Researcher: The target is a response regulator receiver domain-containing protein from Geoalkalibacter.

Target sequence: MQAKILCVEDDPGILTLQVKVLQRLGYETLVARNGLEAYELILRERPDAVVLDVMLPGCDGFTLTDKIRRNETVKSTPVAFVSAKSDLGDFRQGFRCGAQIYLAKPFTSTALQTAVESLLQQAKTRPPVTGKKSAAPQRKKRFKF

Starting minibinder: MVEAVIRIEPEPGGYLVMILLERDGKPIKPYAVFRVPSRSEEALREALRIAERFKRALEELIRAAAQ

Folding the sequences together gives this model.
Amino acid sequence: MQAKILCVEDDPGILTLQVKVLQRLGYETLVARNGLEAYELILRERPDAVVLDVMLPGCDGFTLTDKIRRNETVKSTPVAFVSAKSDLGDFRQGFRCGAQIYLAKPFTSTALQTAVESLLQQAKTRPPVTGKKSAAPQRKKRFKF
Amino acid sequence: MVEAVIRIEPEPGGYLVMILLERDGKPIKPYAVFRVPSRSEEALREALRIAERFKRALEELIRAAAQ
């Protein structure tokens, strides 16, 4: 019943803060300090969401996310990146790799809470087979990456 | 002046939502970015609610830095 969140971060101070925030919010937390450890935990523990530092030793967060998306068993695992790399190109790369949220460092506990809640909410509130009307509301905001 | 700004851009099948740090009306860097994989009115409303929470979080950082 309690959502299980994997925090992937090699800086122990940041990791400790992430865990404290999420545990206070009532989440079960798992931790990994590198991409290999994280991938093994994802396969074994099937966390409900992953908060993932882009800058990991050995295997960066983009590469890890691409691996997740290529594995049929866990490819739908919700992912939020957190990163000191925060220019627009970094954000676009994160989304090409399949992340749902990209959050710049430094971030507040409120931003971390928002990111995790949003990941979990999107996974639960998207009706896969509902008879909901699929009206296509038009938005006039012009877009390009 | 430094401020937090929400920008929503359409993309195939949904929206890209960005919360940006801007100075004098020019974007400095993104703070939070997320996708909404639906164009329904319900999805847009949810996206705006999420964006407002990120915007408030960024505003907290701006106020703390200005002290």

Modeller: Every structure and outcome here is a computed prediction, with no laboratory measurement behind it.

Researcher: The first edit is p.Lys26Arg, in the binder's third strand, where the lysine has no stable contact with the target. What happens?

Modeller: Predicted binding is essentially unchanged. Arginine keeps the positive charge and finds no partner either. The starting design remains the incumbent, the best so far.

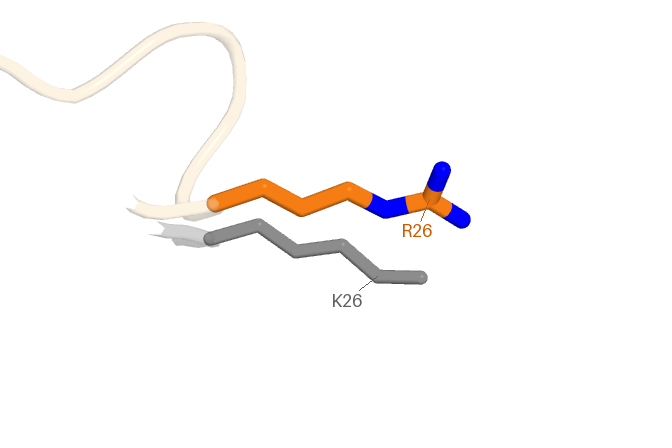
The site of p.Lys26Arg, with no target residue near enough to draw; close-ups show old side chains in gray, new ones in orange and target residues in blue. Dashes in these pictures mark polar contacts in a single prediction; only those that persist from model to model count as bonds in the text.

Researcher: What about p.Pro30Leu? That third-strand proline rests against the target's Ser86 and Phe91.

Modeller: It ranks about level and is not kept. Leucine touches the target's Leu88 and Phe91, while binder Lys29 picks up Ser86 and a hydrogen bond to the target's Lys105 backbone. The contacts seem to be redistributed without net gain.

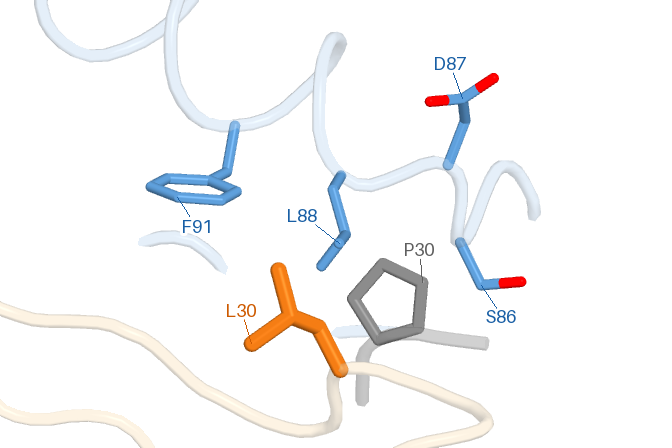
The edit p.Pro30Leu with target Ser86, Asp87, Leu88 and Phe91.

Researcher: And p.Glu42Gly, at a position in the binder's helix with no lasting target contact?

Modeller: It is predicted to be harmless, and the incumbent stays. Glycine makes no contact either, and its usual cost to helix stability does not show in the outcome.

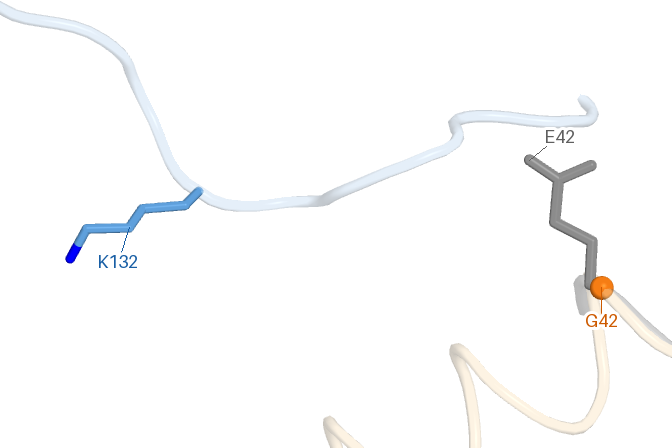
The edit p.Glu42Gly with target Lys132.

Researcher: Next is p.Glu9Thr, in the first strand. The glutamate has no consistent partner on the target.

Modeller: Computed binding holds steady, so glutamate stays. Threonine has no partner either. Binder Leu16 loses contact with target Phe95, apparently at little cost.

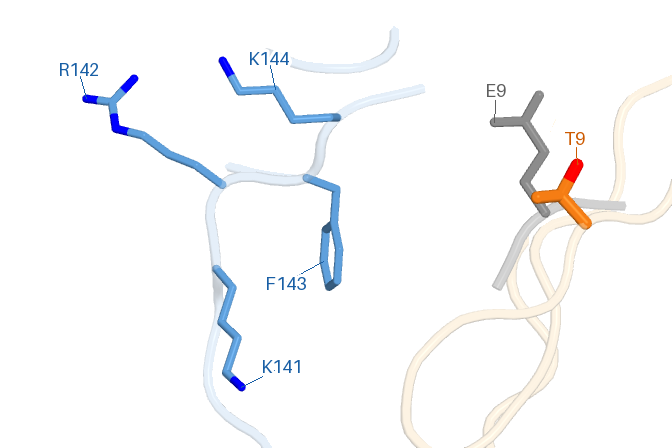
The edit p.Glu9Thr with target Lys141, Arg142, Phe143 and Lys144.

Researcher: Now p.Glu9Trp, p.Pro30Thr, p.Val33Ala and p.Ser38Asp together. Binder Glu9 and the loop residue Ser38 are unengaged, and Pro30 meets target Ser86 and Phe91. Val33, in the third strand, lies against target Phe91 and Phe95 and pairs its backbone with Tyr102.

Modeller: This variant comes out ahead in the prediction and becomes the incumbent. The binder shifts position. Its Thr30 hydrogen-bonds to the backbones of target Ser86 and Leu88 and touches Phe91 and Tyr102. Ala33 keeps valine's contacts, while Trp9 and Asp38 make none. Binder Leu16 and Met18 reach target Phe91, and binder Pro27 reaches target Leu88. A smaller side chain at 33 may let the strand settle better against the aromatic rings, but this variant cannot separate the edits.

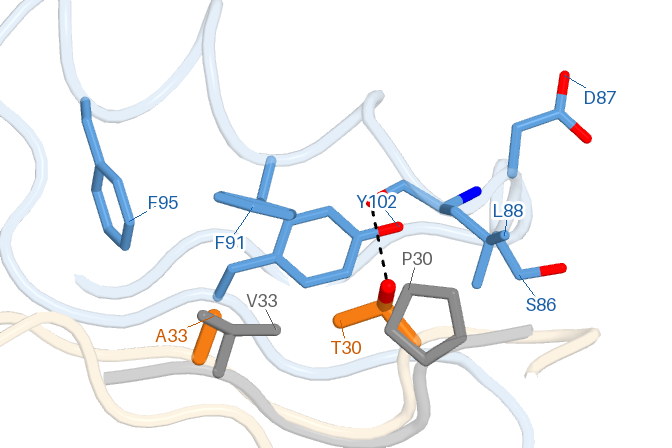
The edits p.Pro30Thr and p.Val33Ala with target Ser86, Asp87, Leu88, Phe91, Phe95 and Tyr102.

Researcher: What does p.Glu42Lys do? That helix glutamate still makes no stable contact.

Modeller: The ranking hardly moves, and the edit is dropped. Lysine also goes unpartnered, so charge here seems to matter little.

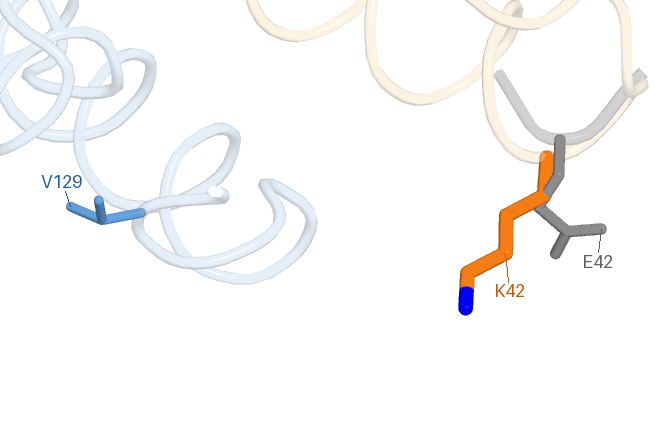
The edit p.Glu42Lys with target Val129.

Researcher: Then p.Tyr31Phe. This third-strand tyrosine sits against target Leu103, Phe107 and Ala111, with a backbone hydrogen bond to Ala104.

Modeller: It is predicted to be neutral, and tyrosine stays. Phenylalanine preserves all those contacts, suggesting that the ring and backbone do the work and the hydroxyl is dispensable.

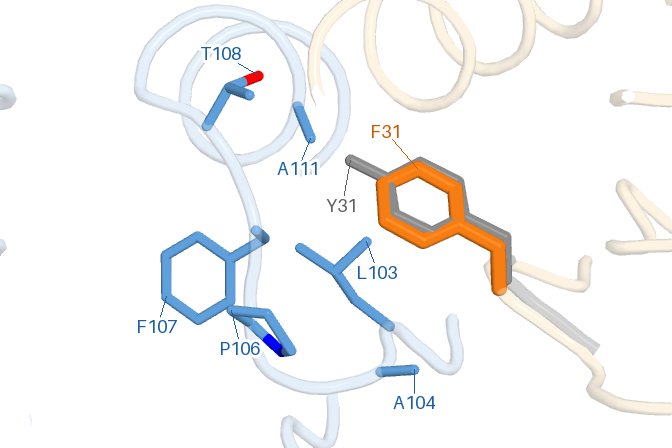
The edit p.Tyr31Phe with target Leu103, Ala104, Pro106, Phe107, Thr108 and Ala111.

Researcher: How about p.Ala57Lys with p.Glu60Asp, both in the helix? The alanine nestles against target Thr110 and Ala111, and the glutamate only grazes Thr108 and Thr110.

Modeller: Computed binding goes down sharply, and both are discarded. The binder can no longer be placed reliably, so there are no new contacts to read. A long, charged lysine may not fit where alanine's methyl group meets the target, though the aspartate could contribute.

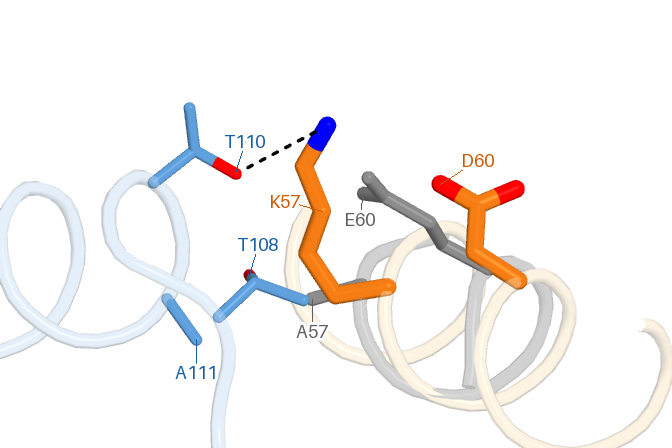
The edits p.Ala57Lys and p.Glu60Asp with target Thr108, Thr110 and Ala111.

Researcher: The next variant combines p.Pro27Tyr, p.Phe34Asn, p.Glu42Leu and p.Leu61Met. In the third strand, Pro27 touches target Leu88 and Phe34 touches target Ile101. In the helix, Glu42 is free and Leu61 meets target Thr108.

Modeller: It ranks lower, leaving the incumbent in place. The binder moves, and its Tyr27 hydrogen-bonds to the target's Ser86 backbone. Asn34 keeps Ile101 and hydrogen-bonds to target Gln122, Met61 adds target Pro106, and Leu42 stays free. Other contacts form too, but binder Leu16 loses target Phe91, Tyr31 loses target Phe107, and Thr30 loses its bond to target Leu88. Those losses may outweigh the gains, though no single edit can be blamed.

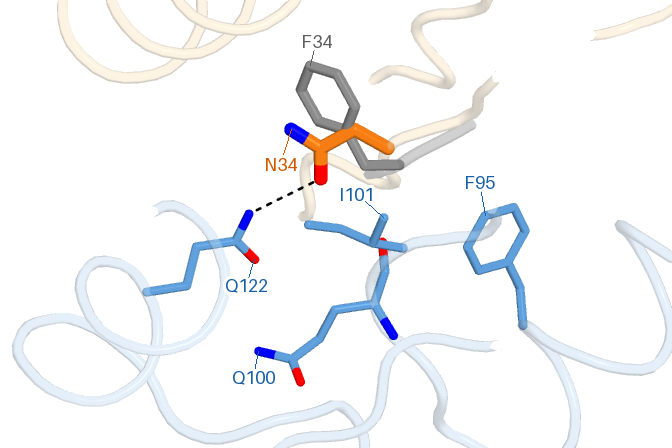
The edit p.Phe34Asn with target Phe95, Gln100, Ile101 and Gln122.

Researcher: What of p.Val36Ile with p.Arg53Gln? The third-strand valine has no regular contact. The helix arginine leans on and hydrogen-bonds to target Thr114, and forms a salt bridge with Glu117.

Modeller: The pair makes no real difference to predicted binding and is not adopted. Ile36 remains unengaged, and Gln53 keeps only the packing against target Thr114. The salt bridge may be worth little, as is common when water competes for the charges.

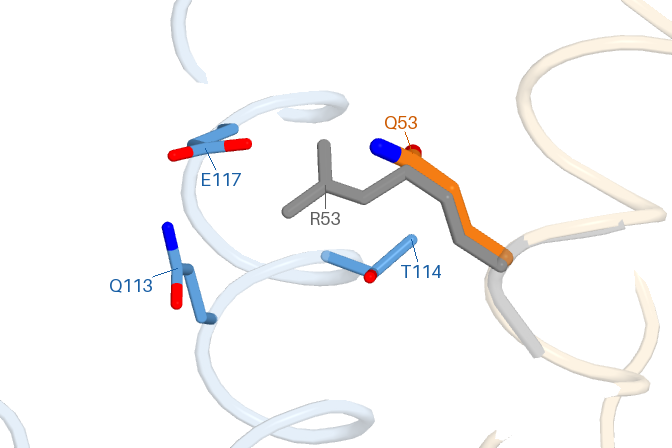
The edit p.Arg53Gln with target Gln113, Thr114 and Glu117.

Researcher: And p.Ile28Glu, where the third-strand isoleucine just brushes target Ser86 and Leu88?

Modeller: It ties with the incumbent, which stays. Glutamate only skims target Leu88, and binder Lys29 loses a hydrogen bond to the target's Lys105 backbone. The position is probably peripheral enough to tolerate a charge.

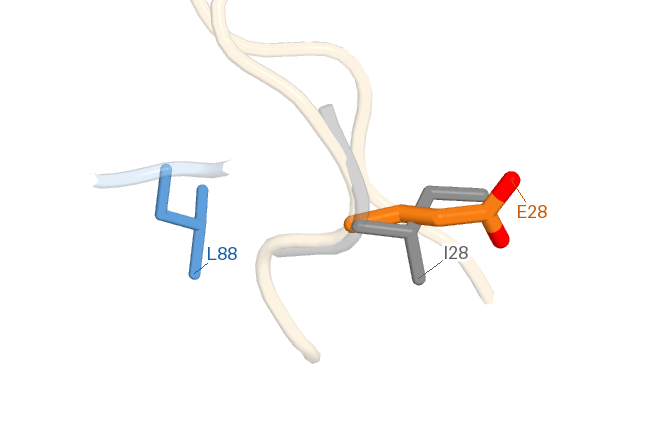
The edit p.Ile28Glu with target Leu88.

Researcher: Now p.Trp9Glu, restoring the original first-strand residue. The tryptophan has no settled contact.

Modeller: This is predicted to improve binding and is carried forward. Glu9 now forms a salt bridge with target Arg92, a plausible source of the gain. That bridge was absent in the starting design, which may be why threonine cost nothing there.

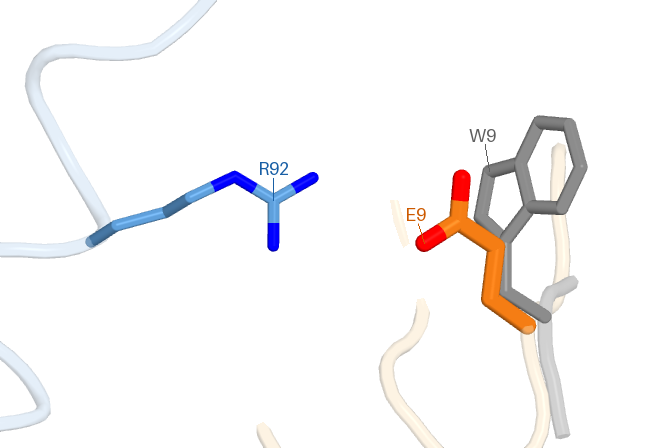
The edit p.Trp9Glu with target Arg92.

Researcher: What about p.Thr30Pro, also a reversion? The threonine hydrogen-bonds to the target's Leu88 backbone and touches Phe91 and Tyr102.

Modeller: Computed binding goes up, making this the incumbent. Proline fits against target Asp87, Leu88 and Phe91. Binder Leu16 and Met18 leave target Phe91, and Pro27 leaves target Leu88, so a gain can come with lost contacts. Proline's compact, rigid ring may suit this corner better than a hydrogen-bonding side chain does.

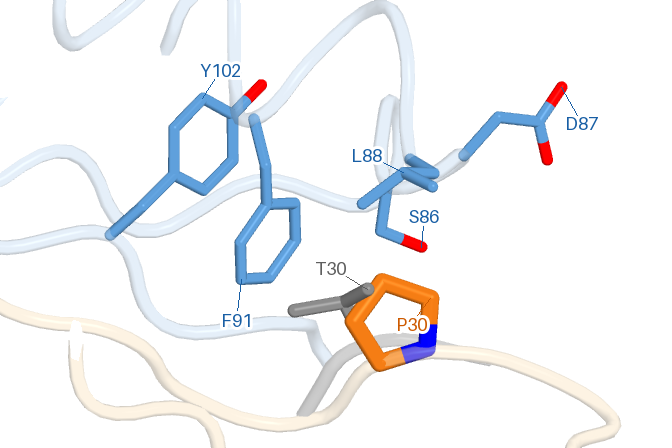
The edit p.Thr30Pro with target Ser86, Asp87, Leu88, Phe91 and Tyr102.

Researcher: Next come p.Phe34Leu and p.Asp38Ser. The phenylalanine lies against target Ile101, and the loop aspartate has no firm contact.

Modeller: Together they are predicted to be helpful, and both are kept. Leu34 only lightly touches target Phe95, Gln100, Ile101 and Ser118, and Ser38 remains free. Binder Ile50 gains target Ser118, while Ala57 loses target Thr110. Less bulk at 34 might let the helix reseat, but the contacts do not clearly explain the gain, and neither edit is isolated.

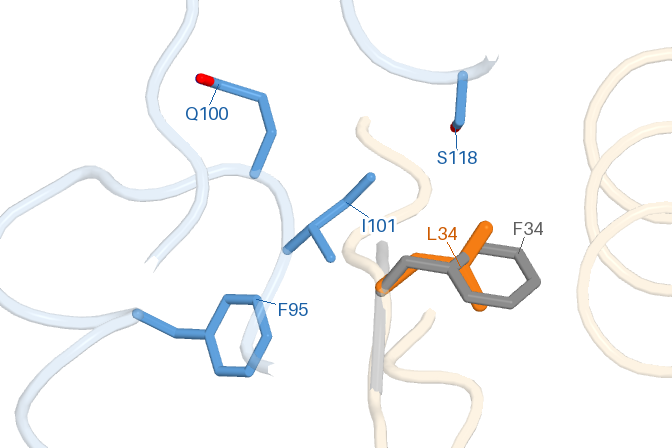
The edit p.Phe34Leu with target Phe95, Gln100, Ile101 and Ser118.

Researcher: What does p.Pro30Leu do in this background, with the proline against target Asp87, Leu88 and Phe91?

Modeller: It is predicted to impair binding severely, so proline stays. Leucine touches target Phe91 and Tyr102 but loses Asp87 and Leu88. Binder Met18 also leaves target Leu88, joining Leu16 on target Phe91. In the starting design, where this edit was neutral, leucine did reach Leu88. Losing that patch may be the difference, and an edit's effect evidently depends on its neighbours.

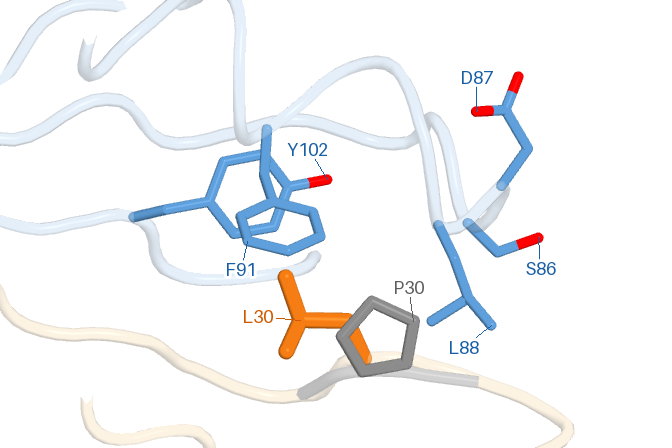
The edit p.Pro30Leu with target Ser86, Asp87, Leu88, Phe91 and Tyr102.

Researcher: And p.Arg53Leu? The arginine still packs against and hydrogen-bonds to target Thr114, and pairs with Glu117.

Modeller: Predicted binding stays about where it is, and arginine is retained. Like glutamine, leucine keeps just the packing against target Thr114, again suggesting that the polar interactions are optional.

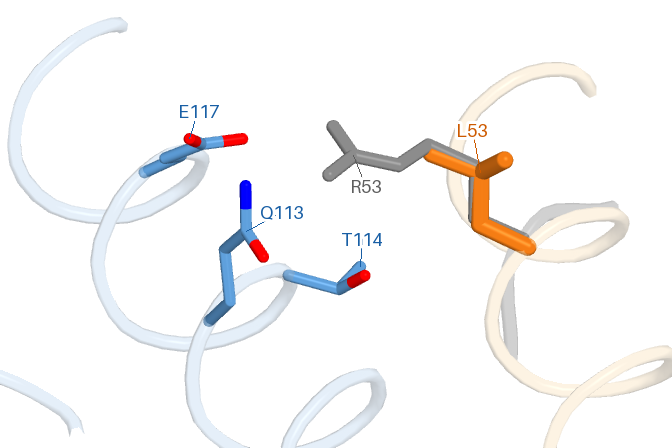
The edit p.Arg53Leu with target Gln113, Thr114 and Glu117.

Researcher: Consider p.Met18Gln, p.Arg35Gln, p.Arg53Lys and p.Phe54Tyr. Met18, in the second strand, touches target Leu88. Arg35, in the third, lies on target Phe95 and hydrogen-bonds to the backbones of Phe95 and Gln100. In the helix, Arg53 engages target Thr114 and Glu117, and Phe54 sits among target Leu103, Ala111, Thr114 and Ala115.

Modeller: The variant comes out far behind in the prediction and is rejected. No trustworthy binding position emerges. Tyr54 could be forcing a hydroxyl into a largely nonpolar pocket, and the glutamines could weaken contacts with target Leu88 and Phe95. Lys53 seems less suspect, given that position's tolerance, but the cause is unresolved.

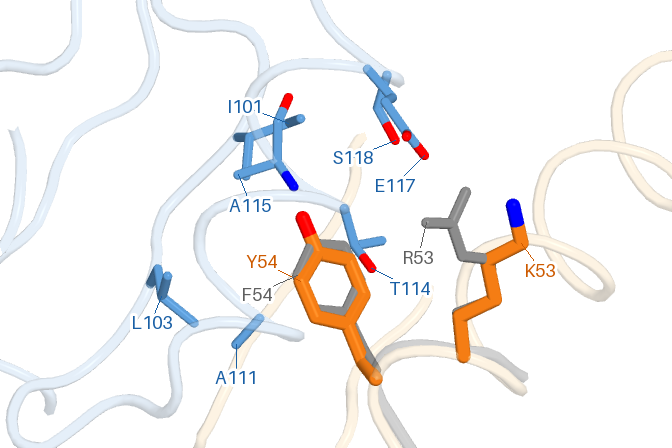
The edits p.Phe54Tyr and p.Arg53Lys with target Ile101, Leu103, Ala111, Thr114, Ala115, Glu117 and Ser118.

Researcher: Which design is best overall?

Modeller: The incumbent formed by p.Phe34Leu and p.Asp38Ser. It ranks far higher than the start, with a confidently predicted interface. After the reversions, it differs from the start only by p.Val33Ala and p.Phe34Leu, both of which shrink third-strand side chains.

Final sequence: MVEAVIRIEPEPGGYLVMILLERDGKPIKPYAALRVPSRSEEALREALRIAERFKRALEELIRAAAQ

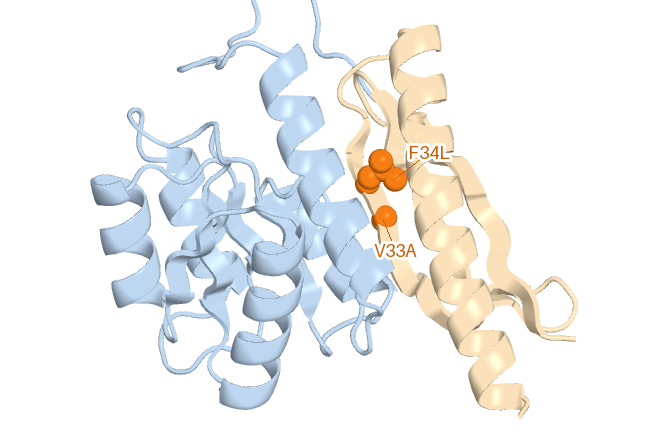
The whole final complex, with the target pale blue, the binder pale orange and the side chains that differ from the start as orange spheres.

Researcher: So what does this target want from a binder?

Modeller: The predictions favor a strand whose backbone pairs with the target's, joining binder Tyr31, Ala33 and Arg35 to target Ala104, Tyr102 and Gln100. Along it they favor proline at 30 against target Leu88 and Phe91, an aromatic ring at 31 on target Leu103, and the smaller pairing of alanine at 33 with leucine at 34. Binder Leu16 and Arg35 cover target Phe95, Met18 covers target Leu88, and an acidic residue at 9 can reach target Arg92.

The binder's helix supplies mostly nonpolar contacts: Phe54 among target Leu103, Ala111, Thr114 and Ala115, a small Ala57 against Ala111, Ile50 against Ser118 and Leu61 against Thr108. Binder positions 26, 28, 42 and 53 tolerate change without predicted gain.

Avoid replacing Pro30 once 33 and 34 are trimmed. Be wary too of a long, charged side chain at 57 and of changes like those tried at 18, 35 and 54, although those warnings rest on combined edits.